A methionine on a strand, with a loop phenylalanine and several acidic residues for neighbours, marks the site considered here on the bacterial tRNA threonylcarbamoyladenosine biosynthesis protein TsaE. The binder is a helical minibinder of 68 residues.

Target sequence: MFKVSLSGADATRQFGYDLGSKLVPSDLVCLSGPLGAGKTTFAQGLAKALGIADPISSPTFVLMNEYEGKIPLLHLDAYRMEDFEWDELRDAGFEEFLGRTDAVRLIEWPEMVERYLPAPRFWVRLEIQDEERLASYEGE

Starting binder sequence: QSREERRERLRRQLRALAPQFDADQYRRAYRNLTMFALVATKGQGISREEIREIIAEVMAELAARASQ

The two are predicted to dock like this:
């Protein structure tokens, strides 16, 4: 487990960029943390490292966003998927998300579907403590 | 709320989302509309076949606008 103090949006974006620079196609990144903890800012930095020029936004209502770059990014938010069984997730396209070996896959709220996820390359957890943001992560 | 009202609400919601997707990227549009529909209708008694029919209708409308 590694821990990093993030002193603002630029630090969070740089952290995302640094981890993103290590990623290869098929890598899965899990991103946990409460609303407002900087998940979208982290995703922006990660996407920049993949050569994505398009702006990154949070998926809305369980939508999966795809971005083109040097390495494509699939960005999924599982917040509303907690009560779904595998058959329901498969019908909603989650099997496609898991099967895309040509892309880096980023999933927010991975806890909601954790039992169906393979081991990720990184599991990043963002936290808010008082006026600061903290990140911890596992993986190499 | 009647079954017909629930179906019409889903149809309106999908029509509002569909313009976000490029009609030339049919697979992506279909997947995202399906994800939304399954989440939005969970527990409401709307079948997968009904959802598929409504999505096909919305996708046809999207394709028609793109060809104008």

Every structure and effect below is computed, and none is measured. Each round makes one mutation in the parent sequence, meaning the best binder so far.

Round 1. What does R to V at position 28, in the binder's second helix, do?

Prediction: The mutation is predicted to be neutral, and the parent sequence stays. Arginine forms salt bridges with target E66 and E68, whereas valine only grazes E66. New packing elsewhere, including binder F21 and N32 against target V62, may offset the loss.

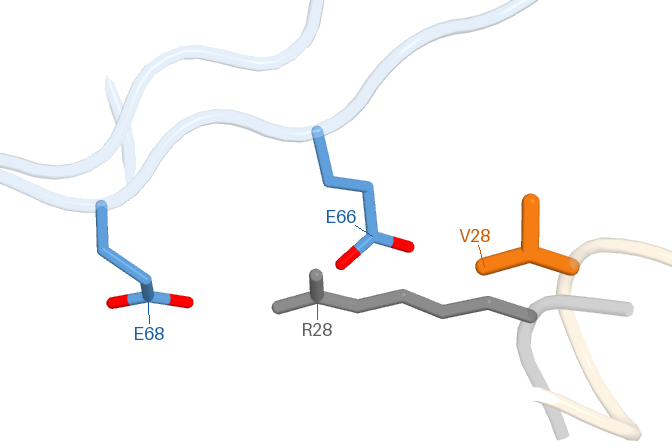
R to V at position 28, with the old side chain in gray, the new one in orange and target E66 and E68 in blue. Here and below, any dashes link polar atoms that lie close in one sampled model; the text goes by what most predictions agree on, which may be fewer bonds.

Round 2. What follows from R to D at position 31, on the same helix?

Prediction: Predicted affinity decreases, so arginine stays. It lies against target M64 and pairs with E66 and E96, while the aspartate variant cannot be placed reliably. A carboxylate probably meets repulsion from those same glutamates.

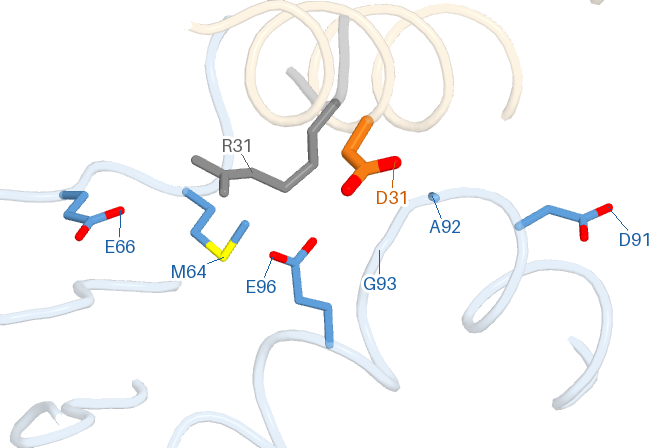
R to D at position 31, shown with target M64, E66 and E96.

Round 3. How does R to L at position 31 compare?

Prediction: No clear change in affinity is expected, and leucine is not kept. It gives up the salt bridges but escapes the like charge of target R100, and packs against target A92 and G93 as well as M64. Nonpolar contact seems roughly to repay the lost charge pairing.

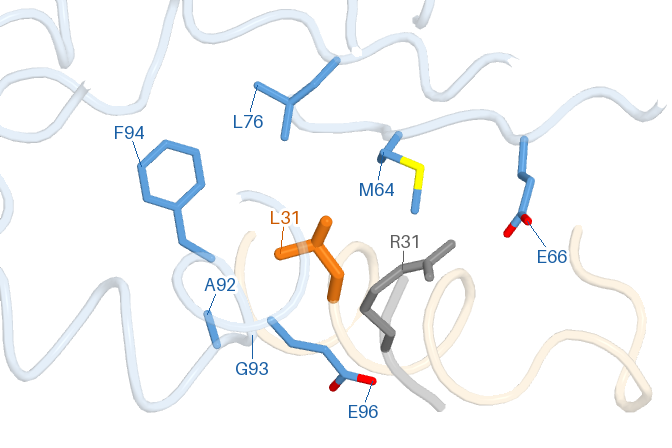
R to L at position 31, among target M64, E66, A92, G93 and E96.

Round 4. What is the effect of K to P at position 42, in the loop after the second helix?

Prediction: The predicted effect is negative, and lysine remains. It rests on target D83 and F84 and forms a salt bridge with E88. With proline, no dependable binding arrangement emerges. Either the lost charge or the constrained backbone could be responsible.

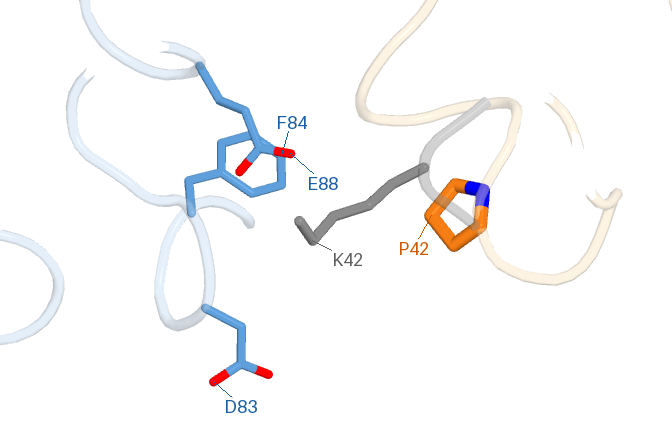
K to P at position 42, beside target D83, F84 and E88.

Round 5. What happens with R to K at position 28?

Prediction: Predicted affinity is about the same, so the parent sequence stands. Lysine keeps the charge, yet loses the salt bridges to target E66 and E68. As with valine, this suggests that those bridges add little net benefit.

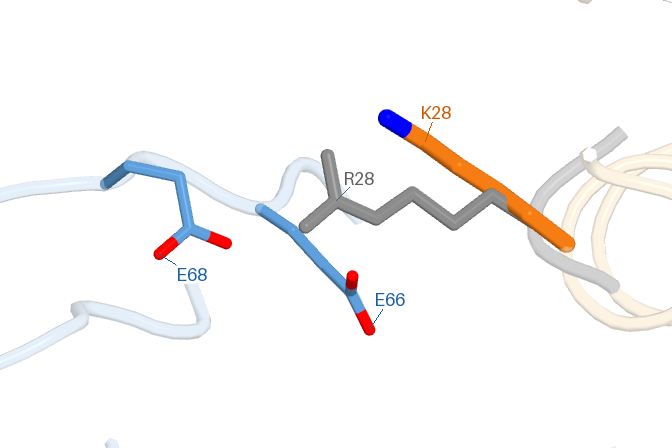
R to K at position 28, near target E66 and E68.

Round 6. What does R to D at position 48, in the third helix, do?

Prediction: It is predicted to weaken binding and is discarded. Arginine packs against target D91 and pairs with its charge, whereas the mutant's placement is uncertain. Setting one aspartate opposite another plausibly turns attraction into repulsion.

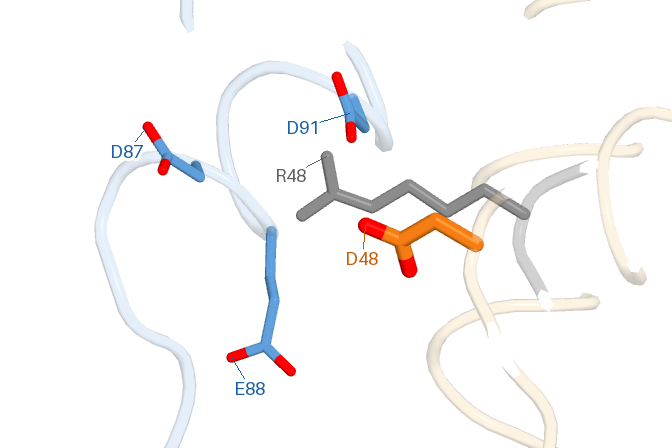
R to D at position 48, with target D87, E88 and D91.

Round 7. How does M to K at position 35, in the second helix, fare?

Prediction: The mutation is expected to reduce affinity, so methionine stays. It sits against target M64 and A92, and the lysine variant yields no trustworthy complex. The likely cost is burying a charge on a nonpolar surface.

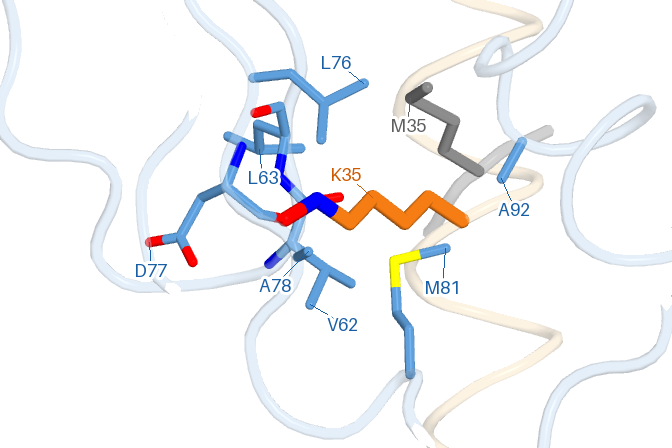
M to K at position 35, among target L63, L76, M81 and A92.

Round 8. What about Q to D at position 20, in the first helix?

Prediction: The predicted effect is neutral, and glutamine is retained. It only brushes target L63, and aspartate makes no lasting contact. An acid is probably tolerated because this position lies at the rim.

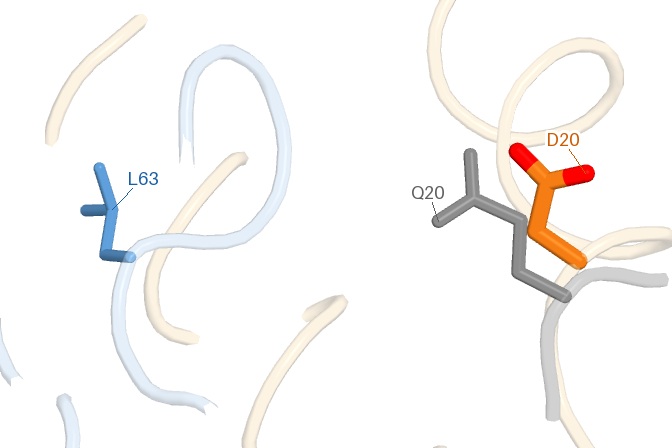
Q to D at position 20, shown with target L63.

Round 9. What comes of F to Y at position 36, in the second helix?

Prediction: Predicted affinity hardly moves, leaving the parent sequence as it is. Both rings just skim target F61 and L63, and the added hydroxyl finds no evident partner.

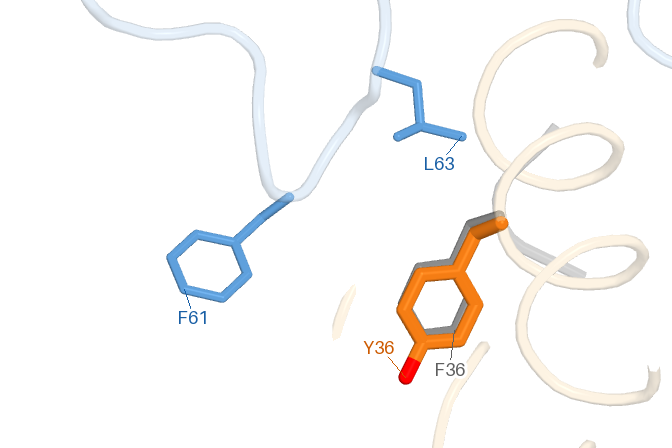
F to Y at position 36, near target F61 and L63.

Round 10. What does R to F at position 31 do?

Prediction: Predicted affinity increases greatly, and F31 enters the parent sequence. In place of salt bridges to target E66 and E96, the ring keeps contact with target M64 and reaches L76, M81, A92, G93 and F94. Filling this hydrophobic pocket probably outweighs the lost charge pairs. The binder also shifts: its R28 trades its salt bridges for a hydrogen bond to target N65, and its Y30 bonds to the backbone of target D91.

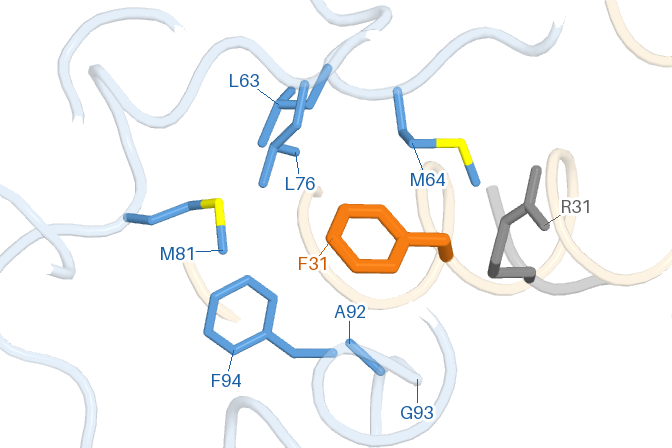
R to F at position 31, among target M64, L76, M81, A92, G93 and F94.

Round 11. What is the effect of Q to H at position 20?

Prediction: It is predicted to be neutral and is not adopted. Glutamine scarcely reaches target V62, while histidine lies against target F61. Binder L17 and F21 also gain contact with that ring as binder F36 and V39 lose it, so the changes may cancel.

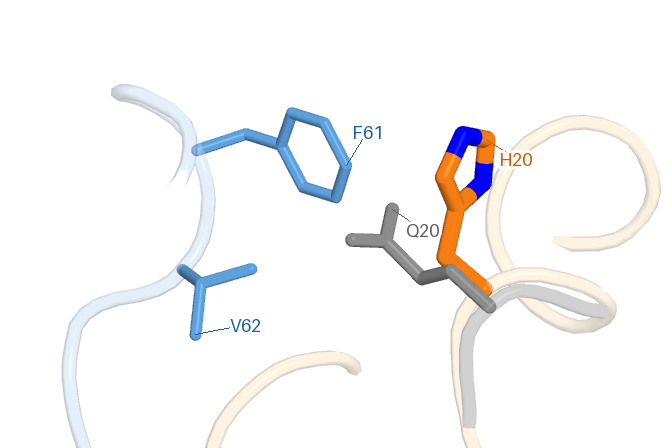
Q to H at position 20, beside target F61 and V62.

Round 12. How does R to V at position 28 fare in the current parent sequence?

Prediction: It is predicted to strengthen binding and is carried forward. Valine replaces the hydrogen bond to target N65 with packing against M64 and N65, and binder Q25 gains a hydrogen bond to the backbone of target E66. The contrast with round 1 may reflect the shift that comes with binder F31, which leaves arginine with no salt bridges to lose.

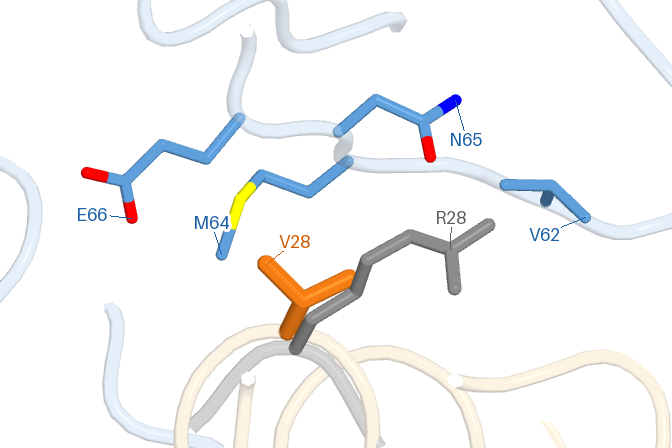
R to V at position 28, with target V62, M64, N65 and E66.

Round 13. What follows from F to I at position 31?

Prediction: The predicted effect is strongly negative, and phenylalanine stays. Of the target pocket that the ring contacts, isoleucine retains only M64. Its short, beta-branched side chain apparently cannot reach the rest.

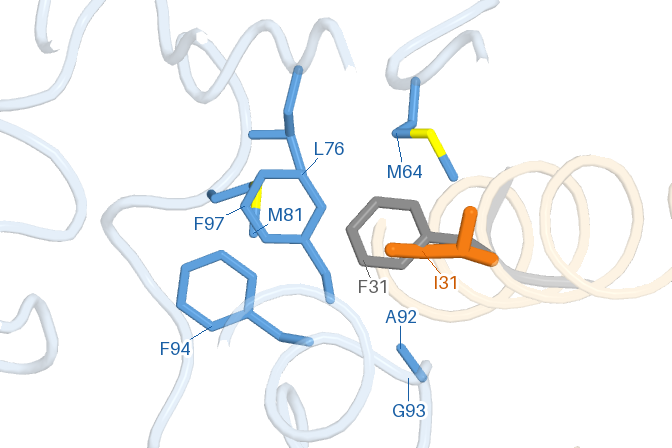
F to I at position 31, among target M64, L76, M81 and F94.

Round 14. What does T to I at position 34, in the second helix, do?

Prediction: The mutation is predicted to be deleterious and is dropped. Both side chains touch target A92, so that contact does not explain the result. The extra bulk may disturb neighbours: binder Y30 loses its bond to the backbone of target D91, and binder L38 and R48 lose packing against target E88 and D87, respectively.

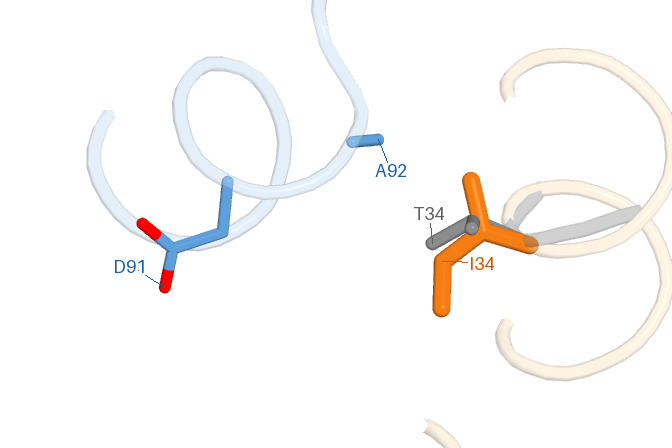
T to I at position 34, near target D91 and A92.

Round 15. What happens with F to L at position 31?

Prediction: Predicted affinity decreases, so phenylalanine again remains. Leucine, like isoleucine, keeps only target M64, though the penalty is smaller, perhaps because leucine suits a helix better. Hydrophobicity alone seems insufficient without the ring's size and shape.

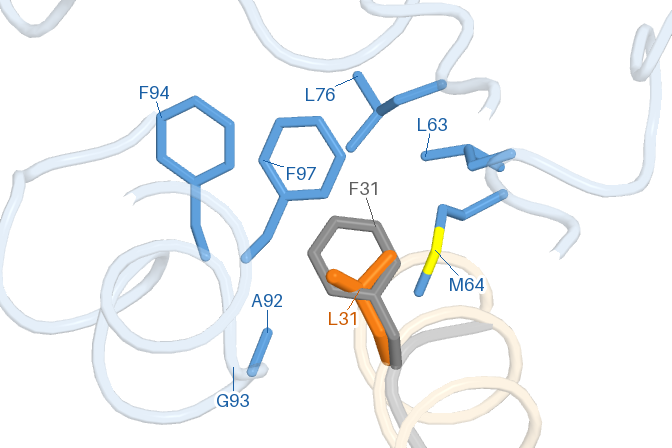
F to L at position 31, shown with target M64, L76, A92 and F94.

Round 16. What comes of Y to H at position 30, in the second helix?

Prediction: Histidine is expected to enhance affinity and joins the parent sequence. Packing against target A92 persists, while the hydrogen bond moves from the backbone of target D91 to that of A92. Binder R52 also gains contact with target D91. The smaller ring may allow a closer fit along this target helix.

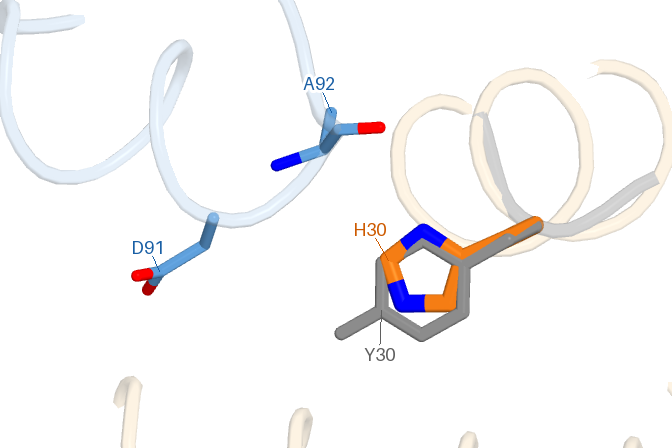
Y to H at position 30, beside target D91 and A92.

Round 17. How does Q to H at position 20 fare in this parent sequence?

Prediction: Predicted affinity is essentially unchanged, and glutamine stays. Glancing contacts with target P59, T60 and V62 give way to packing against F61. As in round 11, contact at this rim appears to add little.

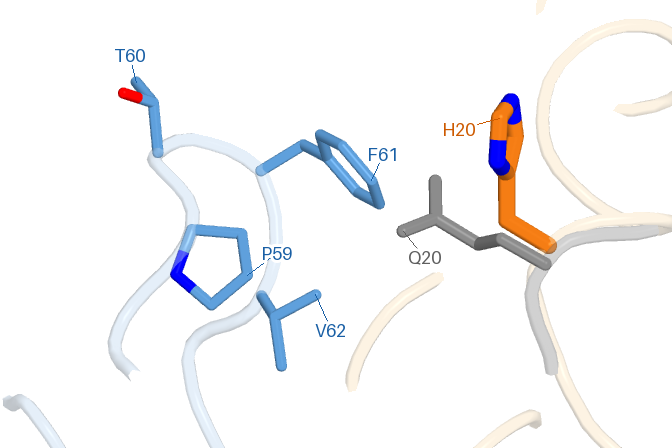
Q to H at position 20, with target P59, T60, F61 and V62.

The best design overall combines R to V at position 28, Y to H at position 30 and R to F at position 31, and its predicted binding is far better than that of the starting binder.

Final binder sequence: QSREERRERLRRQLRALAPQFDADQYRVAHFNLTMFALVATKGQGISREEIREIIAEVMAELAARASQ

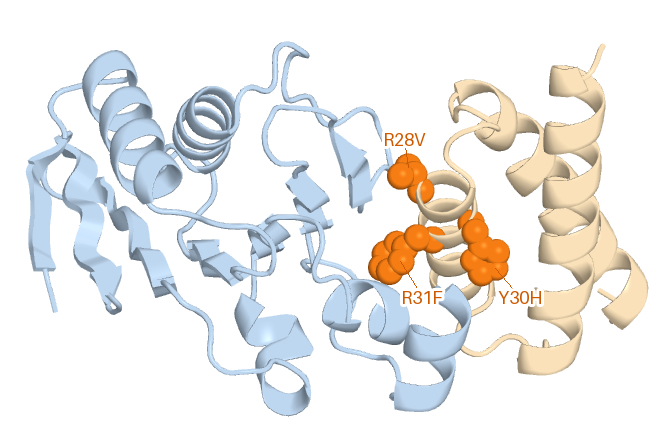
The whole final complex, with the target in pale blue, the binder in pale orange and the side chains that differ from the start as orange spheres.

Against TsaE, the predictions favor a helix that presents a nonpolar face, with polar contacts around it. Above all, they favor phenylalanine at binder position 31, in the pocket formed by target M64, L76, M81, A92, G93 and F94. Binder M35 extends this core over target L63, M81, F84, L89 and A92, while binder L38 and V39 cover target F84. With the ring in place, valine is preferred to arginine at position 28, histidine to tyrosine at 30 and threonine to isoleucine at 34. Binder Q25, H30 and N32 supply hydrogen bonds to the target backbone.

Along the target's acidic stretch from D83 to D91, the predictions favor keeping binder K42 and R48, with binder R52 adding another basic side chain. Positions 20 and 36 tolerate the mutations tried. The choices to avoid are an acid at 31 or 48, a smaller aliphatic side chain in place of the ring at 31, lysine at 35 and proline at 42.